The target is a predicted Fe-Mo cluster-binding protein of the NifX family, from unclassified Lachnospiraceae.

Target sequence: MAVRVGFASIDGNIIDQHFGHARFWQIYDIYEDDAKFVEVRKSYPACNGHCEGGFTDLIELLGDCQAIFTVKIGEGAAQAVLLKGIRVFEAQGSLVNIISALIEQNALADLEKKEEDRATQQT

Starting nanobody, numbered sequentially along the chain: EVQLVESGGGQVETGGSLRLSCQASGSLLSKYQVAWFRQRPGKEREFVATIGGVLVLPTYGSSVKGRFTISRDNAKSTVYLQMNSLKPEDTAVYYCYALRNRKGSWGQGTQVTVSS

Backbone model:
């Protein structure tokens, strides 16, 4: 089963947008050994600048994602995202490199890898 | 089903430091996104800091950035919040929150009191 992830990226090359001002989200399904592009989702900033509570539409848009990546996220938005059960990461750089690192490090290993037992052997 | 226990709270003077710990039992914190929240007197619970994994930087609330540091020791299943340059407005109950597979779990909270 895949982990669905959203990247705040205009063209799918780099993570380049703040959460509250993002207009494009690149949606990927991340598997144990691969990643598949799903779609681009367009969002409209609910508020330009200092907006409390303008994150509901963005969070609903990303509601099926288990994790999101953005250049920056404000504390109000981070709270809202985390409390909705979505993991949040501030990151910069190439989507390809970040996706490769996620797969290699098994960083989102909530997918059916529970039987691997690495934690028992390595701690 | 992770169980979280916060510790390290207490009373400290303005400008002082405290180190909070959030220790997990029943599961490994290495698989969780962990965050600290706080509830200041008369206010709603608010985000303080989060740490998700090794490939990305932690995220901090604007009022604590530069003064607080979140860190993780996976061998001890513990996440820390180092709080420096404490101010009276940092007085709050601090809560640990651990998120995995769309489910979050809260600790019981630890009181931090910063006197003038």
């Amino acid at each position: 089963m895949a982990v669905r992830v959203g990247f705040a990226s205009i063209d799918g090359n780099i993570i380049d947008q703040h959460f509250g001002h993002a207009r494009f989200w690149q949606i990927y399904d991340i598997y144990e050994d691969d990643a598949k592009f799903v779609e681009v989702r367009k969002s409209y900033p609910a508020c330009n600048g200092h907006c409390e509570g303008g994150f509901t539409d963005l969070i609903e848009l990303l509601g099926d994602c288990q994790a999101i990546f953005t250049v920056k996220i404000g504390e109000g938005a981070a709270q809202a995202v985390l409390l909705k059960g979505i993991r949040v990461f501030e990151a910069q750089g190439s989507l390809v490199n970040i996706i490769s690192a996620l797969i290699e490090q098994n960083a989102l290993a909530d997918l059916e890898k529970k039987e691997e037992d690495r934690a028992t052997q390595q701690t | 089903e992770v169980q979280l226990v916060e510790s390290g709270g207490g009373q400290v003077e303005t400008g002082g430091s405290l180190r909070l710990s959030c220790q997990a039992s029943g599961s490994l914190l290495s698989k969780y996104q962990v965050a600290w929240f706080r509830q200041r007197p008369g206010k709603e619970r608010e985000f303080v800091a989060t740490i998700g994994g090794v490939l990305v930087l932690p995220t901090y609330g604007s009022s604590v950035k530069g003064r607080f540091t979140i860190s993780r020791d996976n061998a001890k299943s513990t996440v820390y919040l180092q709080m420096n340059s404490l101010k009276p407005e940092d007085t709050a109950v601090y809560y640990c929150y651990a998120l995995r597979n769309r489910k979050g779990s809260w600790g019981q909270g630890t009181q931090v009191t910063v006197s003038s």

All structures and effects described here are computed predictions, and none has been checked by experiment.

The first trial applies K31G/L55I/L99Q to the starting nanobody, the initial incumbent, and predicted binding is far weaker. In the binder, Lys31 of CDR1 grazes target Arg87 and Asp110, Leu55 of CDR2 rests on target Ala101 and Leu102, and Leu99 of CDR3 lies against target Leu82, Gly85, Ile86 and Arg87. A polar glutamine may suit that last, largely nonpolar site poorly, but the variant cannot be placed reliably and no single edit can be blamed.

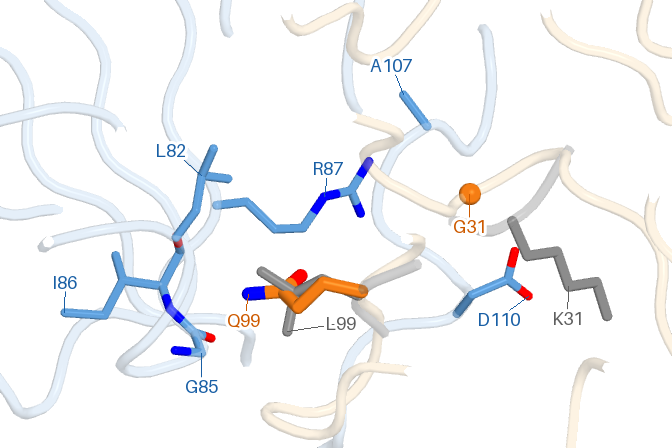
L99Q and K31G near target Leu82, Ile86, Arg87 and Asp110, with old side chains gray, new ones orange and target residues blue. In every panel, a dashed line is a polar contact in that particular model; some don't hold up in repeat predictions, and the text doesn't count them.

K31L alone lowers predicted affinity. Leu31 makes a backbone hydrogen bond to target Arg87, and binder Arg102 gains contact with target Asp64. These gains do not explain the decline, which may reflect the loss of a positive charge near the target's acidic Asp110.

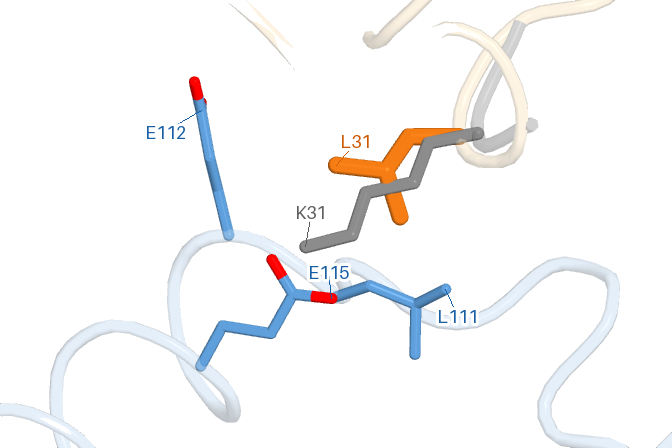
K31L with target Leu111, Glu112 and Glu115.

With V54I, predicted binding is essentially unchanged. The extra carbon turns this CDR2 residue's faint contact with target Gln105 into a firmer one, though a polar partner probably offers little hydrophobic reward. The edit is not kept.

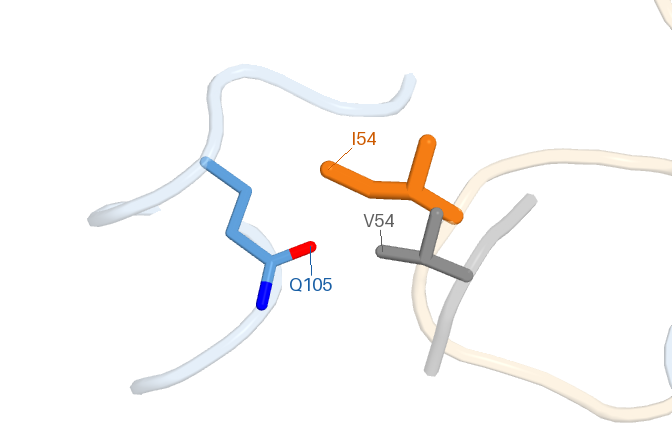
V54I beside target Gln105.

Q33D/T50S/V56H is predicted to bind much worse. Binder Gln33 lies against target Leu82 and Arg87 and hydrogen-bonds to the backbone of Val88. In CDR2, Thr50 skims target Leu82, while Val56 meets the target's Phe69 and Phe89. No dependable complex emerges for the variant. Aspartate may be too short to preserve the hydrogen bond, and histidine too polar for the aromatic patch.

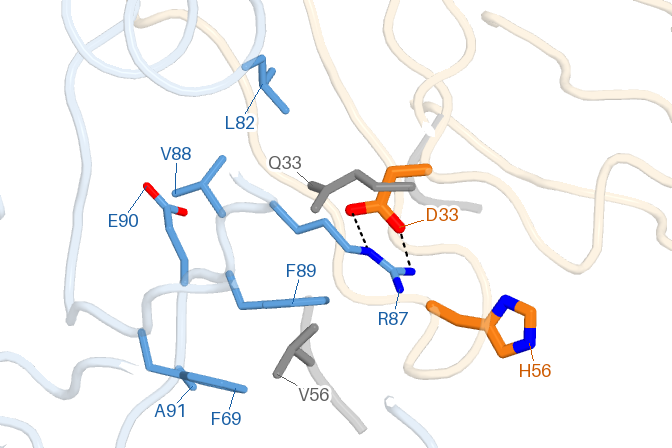
Q33D and V56H with target Phe69, Leu82, Arg87, Val88 and Phe89.

Y32E is expected neither to help nor to hurt. The CDR1 tyrosine only brushes target Arg87, and the glutamate sits near the like charge of target Asp110. This position seems peripheral enough to tolerate the mismatch, and the incumbent stays.

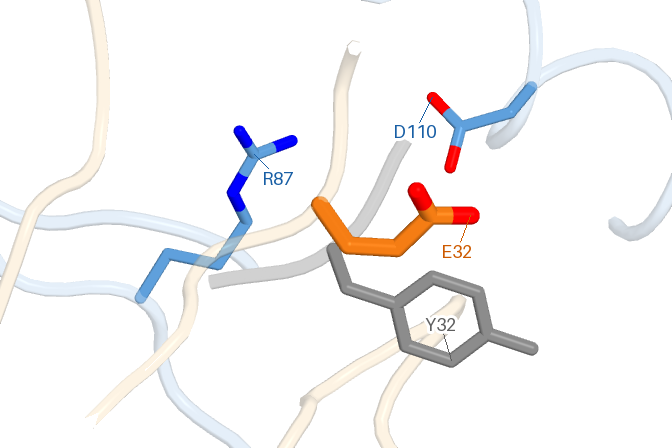
Y32E near target Arg87 and Asp110.

Predicted affinity falls sharply with Q33I/T50V/L99F. Isoleucine cannot supply Gln33's side-chain hydrogen bond to target Val88, valine removes a hydroxyl near target Leu82, and phenylalanine may crowd the site around target Gly85 and Ile86. With the variant's position uncertain, these remain possibilities, but extra hydrophobicity is evidently not enough.

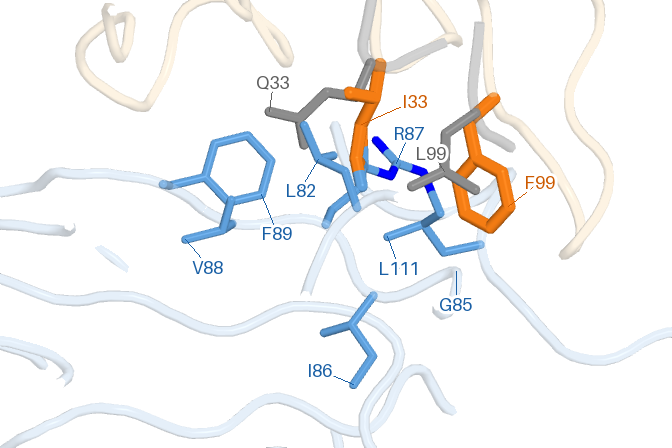
L99F and Q33I with target Leu82, Gly85, Ile86, Arg87 and Val88.

G52R/L55F/L99V is much less likely to bind, by the model. Binder Gly52 in CDR2 sits at the edge of target Phe89, and an arginine there would add bulk and positive charge near target Arg87. The other edits enlarge the side chain facing target Leu102 and shorten the one facing target Leu82. The model settles on no trustworthy arrangement, leaving the cause open.

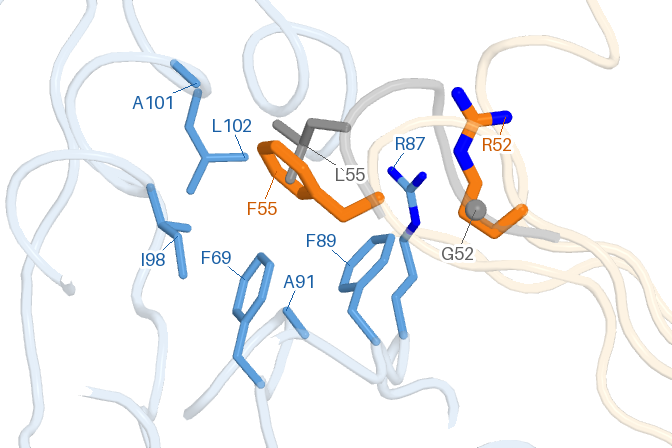
L55F and G52R with target Phe69, Arg87, Phe89, Ala101 and Leu102.

T59D/L99F/R102Y is expected to hurt greatly. Binder Thr59 in CDR2 touches target Glu90, so aspartate would bring like charges together. Arg102 in CDR3 hydrogen-bonds to the target backbone at Gly63 and Cys65, a role tyrosine would struggle to fill. Leu99 is also disturbed again, and no reliable complex is available to separate these effects.

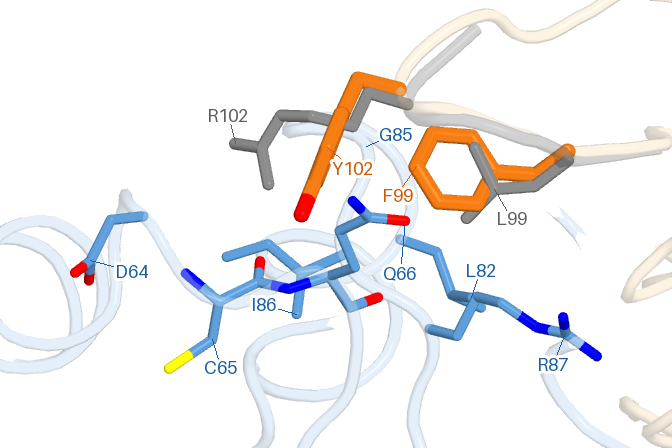
R102Y and L99F, laid onto the incumbent's pose, with target Asp64, Cys65, Leu82 and Arg87.

For K31R/G52Y/L57M, predicted binding is weaker. Binder Arg31 forms a salt bridge with target Asp110. Tyr52 lies against target Arg87, Phe89 and Leu108 and hydrogen-bonds to Arg87 and the backbone of Ala107. Met57, like the CDR2 leucine it replaces, hardly reaches target Glu90, and binder Leu55 loses target Ala101. The contacts look richer overall and do not account for the result.

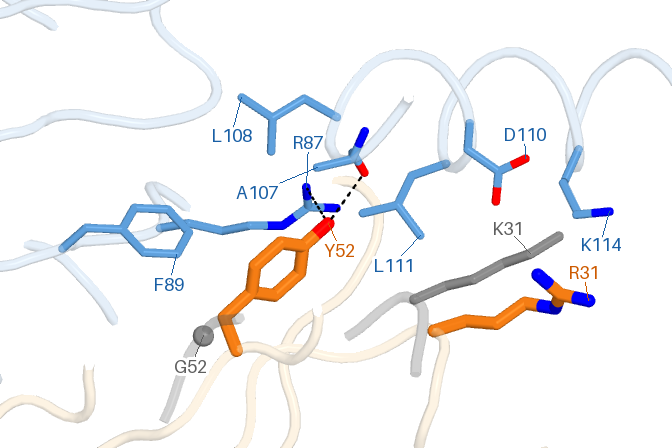
G52Y and K31R with target Arg87, Phe89, Ala107, Leu108 and Asp110.

G52Y/V56L/R102T brings a steep fall in predicted affinity, and the binder can no longer be positioned with confidence. Tyr52 was compatible with a defined complex in the previous trial, so suspicion extends to its companions. Leucine changes the shape presented to target Phe69 and Phe89, while threonine is probably too short to reach the target loop at Gly63 and Cys65.

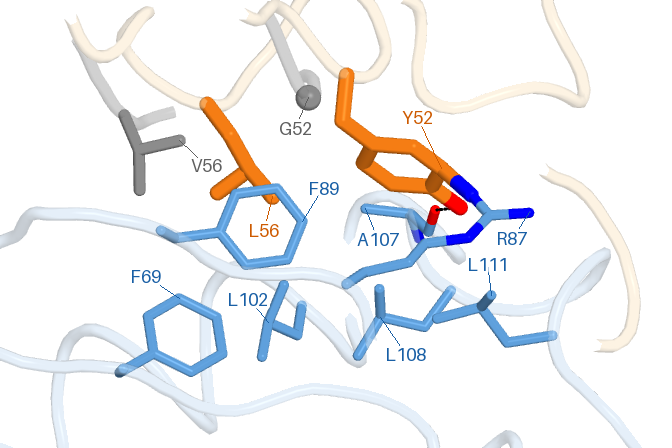
G52Y and V56L with target Phe69, Arg87, Phe89, Leu102 and Ala107.

L57F leaves predicted affinity about where it was. Phenylalanine makes the same marginal contact with target Glu90 as leucine, so the larger ring apparently finds nothing useful to cover. The incumbent stands.

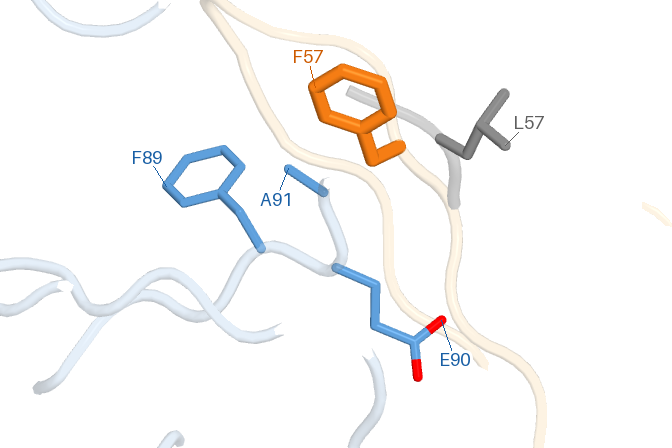
L57F near target Phe89, Glu90 and Ala91.

L57P is predicted to bind better and becomes the incumbent. Proline still only grazes target Glu90, and binder Leu55 loses its contact with target Ala101, so direct contacts do not explain the gain. Because proline restricts the backbone, it may hold CDR2 in a favorable shape, which would also explain why phenylalanine made no difference.

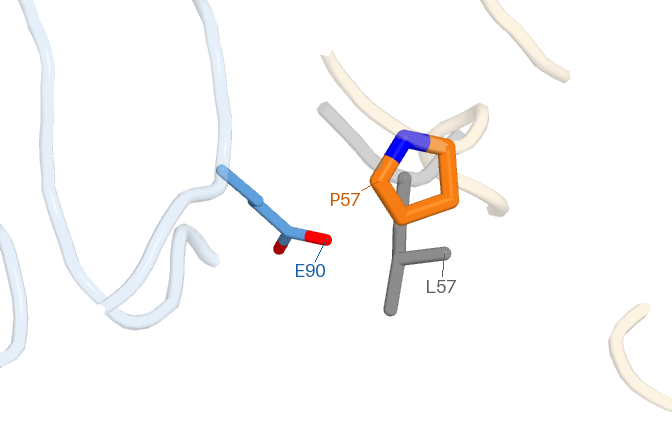
L57P beside target Glu90.

Adding G53H to this incumbent makes no appreciable difference to predicted binding. The CDR2 glycine lies at the fringe of target Phe89, whereas histidine reaches target Ala107 and Asp110 and hydrogen-bonds to the latter. Lost backbone freedom or the cost of shedding water may offset these contacts. The edit is set aside.

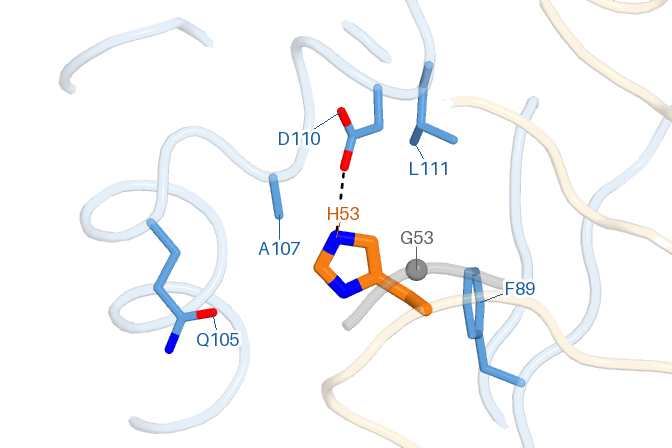
G53H with target Phe89, Ala107 and Asp110.

T50E/L55I/L99D is predicted to bind far worse, with no credible placement on the target. Binder Thr50 lightly touches target Leu82 and Val88, Leu55 rests on target Leu102, and Leu99 covers target Leu82 and Gly85 to Arg87. Two of the edits put carboxylates against mostly nonpolar surface, a plausible penalty even with target Arg87 nearby.

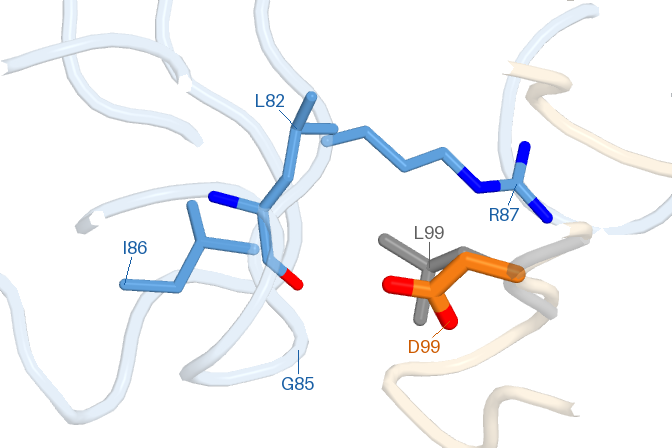
L99D, laid onto the incumbent's pose, with target Leu82, Gly85, Ile86 and Arg87.

K31L, now in the Pro57 background, makes predicted binding much weaker. As before, leucine's backbone hydrogen-bonds to target Arg87, and lysine's charge near target Asp110 is gone. Two losses from this edit alone suggest that even a lightly contacting lysine can matter, although the contacts do not show why the penalty is larger here.

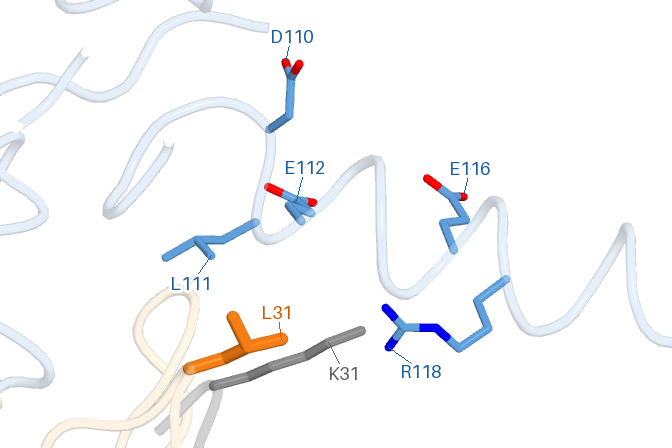
K31L with target Asp110, Leu111, Glu112 and Glu116.

With Q33D/T59V/Y97W, the binder is far less likely to bind, by the model. Each edit alters a hydrogen-bonding residue: Gln33 bonds to the backbone of target Val88, Thr59 now bonds to target Glu90, and Tyr97 of CDR3 bonds to the backbone of target Leu82 while lying against Leu82 and Leu83. Valine and tryptophan both lack the original hydroxyl, but the variant's geometry is too uncertain to say which change matters most.

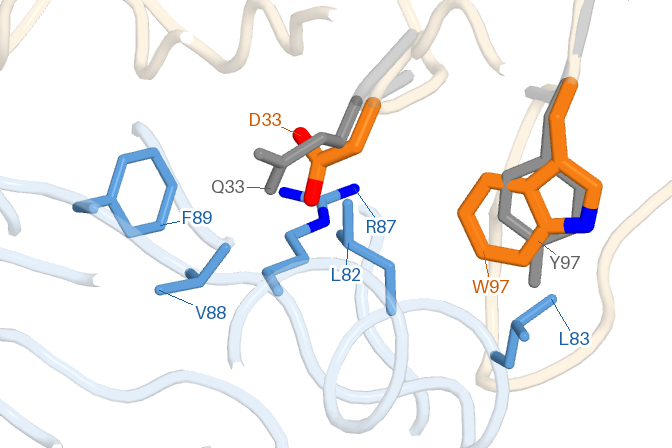
Q33D and Y97W with target Leu82, Leu83, Arg87 and Val88.

V54I, tried on the Pro57 incumbent, again leaves predicted affinity level and is not kept. Neither valine nor isoleucine holds a lasting contact with the target here. Binder Lys65 is no longer close to the like charge of target Lys72, and binder Leu99 loses target Leu82, with no net effect.

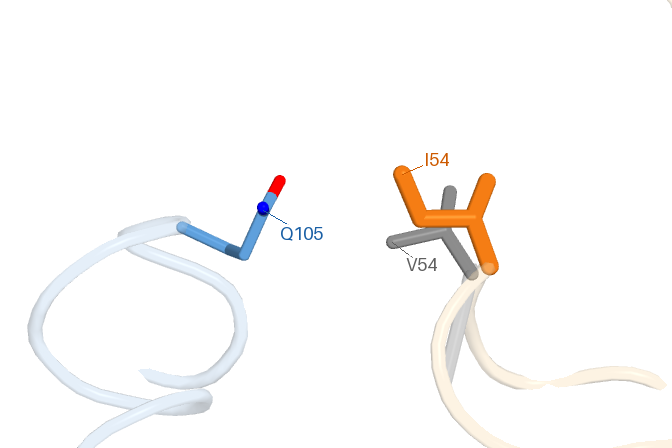
V54I with target Gln105.

G52A/G53H/V54I raises predicted affinity and becomes the incumbent. Where the binder's two glycines only skimmed target Phe89, Ala52 and His53 now sit against it. His53 also lies along target Arg87 and hydrogen-bonds to it and to the backbone of Ala107. Ile54, previously unengaged, meets target Phe69, Phe89 and Ala107, while binder Leu99 gives up target Leu82. G53H and V54I were each neutral alone and G52A was never isolated, so the gain could come from alanine or from the three residues reshaping the loop together.

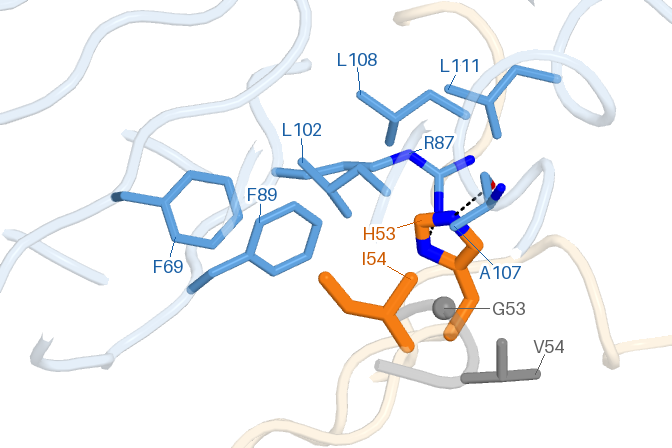
G53H and V54I with target Phe69, Arg87, Phe89 and Ala107.

The best design carries G52A/G53H/V54I/L57P, all in CDR2. It is predicted to bind far better than the starting nanobody, and its interface is modelled with confidence.

Final sequence: EVQLVESGGGQVETGGSLRLSCQASGSLLSKYQVAWFRQRPGKEREFVATIAHILVPPTYGSSVKGRFTISRDNAKSTVYLQMNSLKPEDTAVYYCYALRNRKGSWGQGTQVTVSS

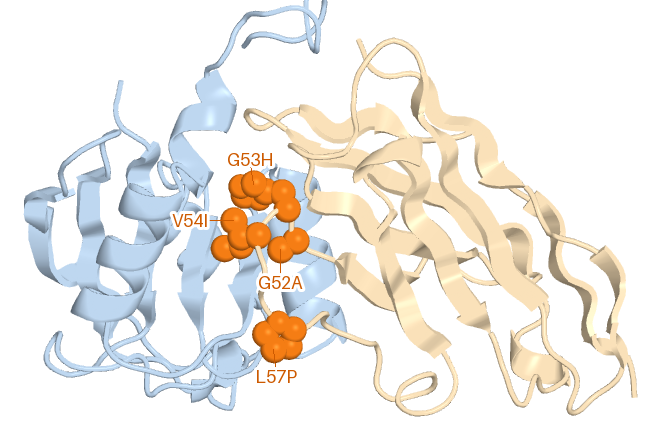
The whole final complex, with the target pale blue, the binder pale orange and side chains that differ from the start as orange spheres.

The predictions favor a binder that covers two hydrophobic patches on this target. The helical patch at target Leu82 and Leu83 takes aromatic side chains, supplied by binder Phe37, Phe47, Tyr97 and Trp106. The strand patch at target Phe69 and Phe89 takes the compact nonpolar Ala52, Ile54 and Val56, with His53 bridging target Arg87 and Ala107. Proline is favored at binder position 57, probably for loop shape.

Polar groups secure the edges in the model. Binder Gln33, Tyr97 and Arg102 hydrogen-bond to the target backbone, Thr59 and Ser62 pair with target Glu90 and Glu75, and Lys31 lies against target Asp110.

The predictions argue most directly against leucine at binder position 31. They also favor keeping Gln33, Val56, Leu99 and Arg102, since every variant altering them fared far worse, although always alongside other edits. Charges on the nonpolar patches and the removal of hydrogen-bonding groups look risky, and added bulk or extra contacts alone are not expected to guarantee stronger binding.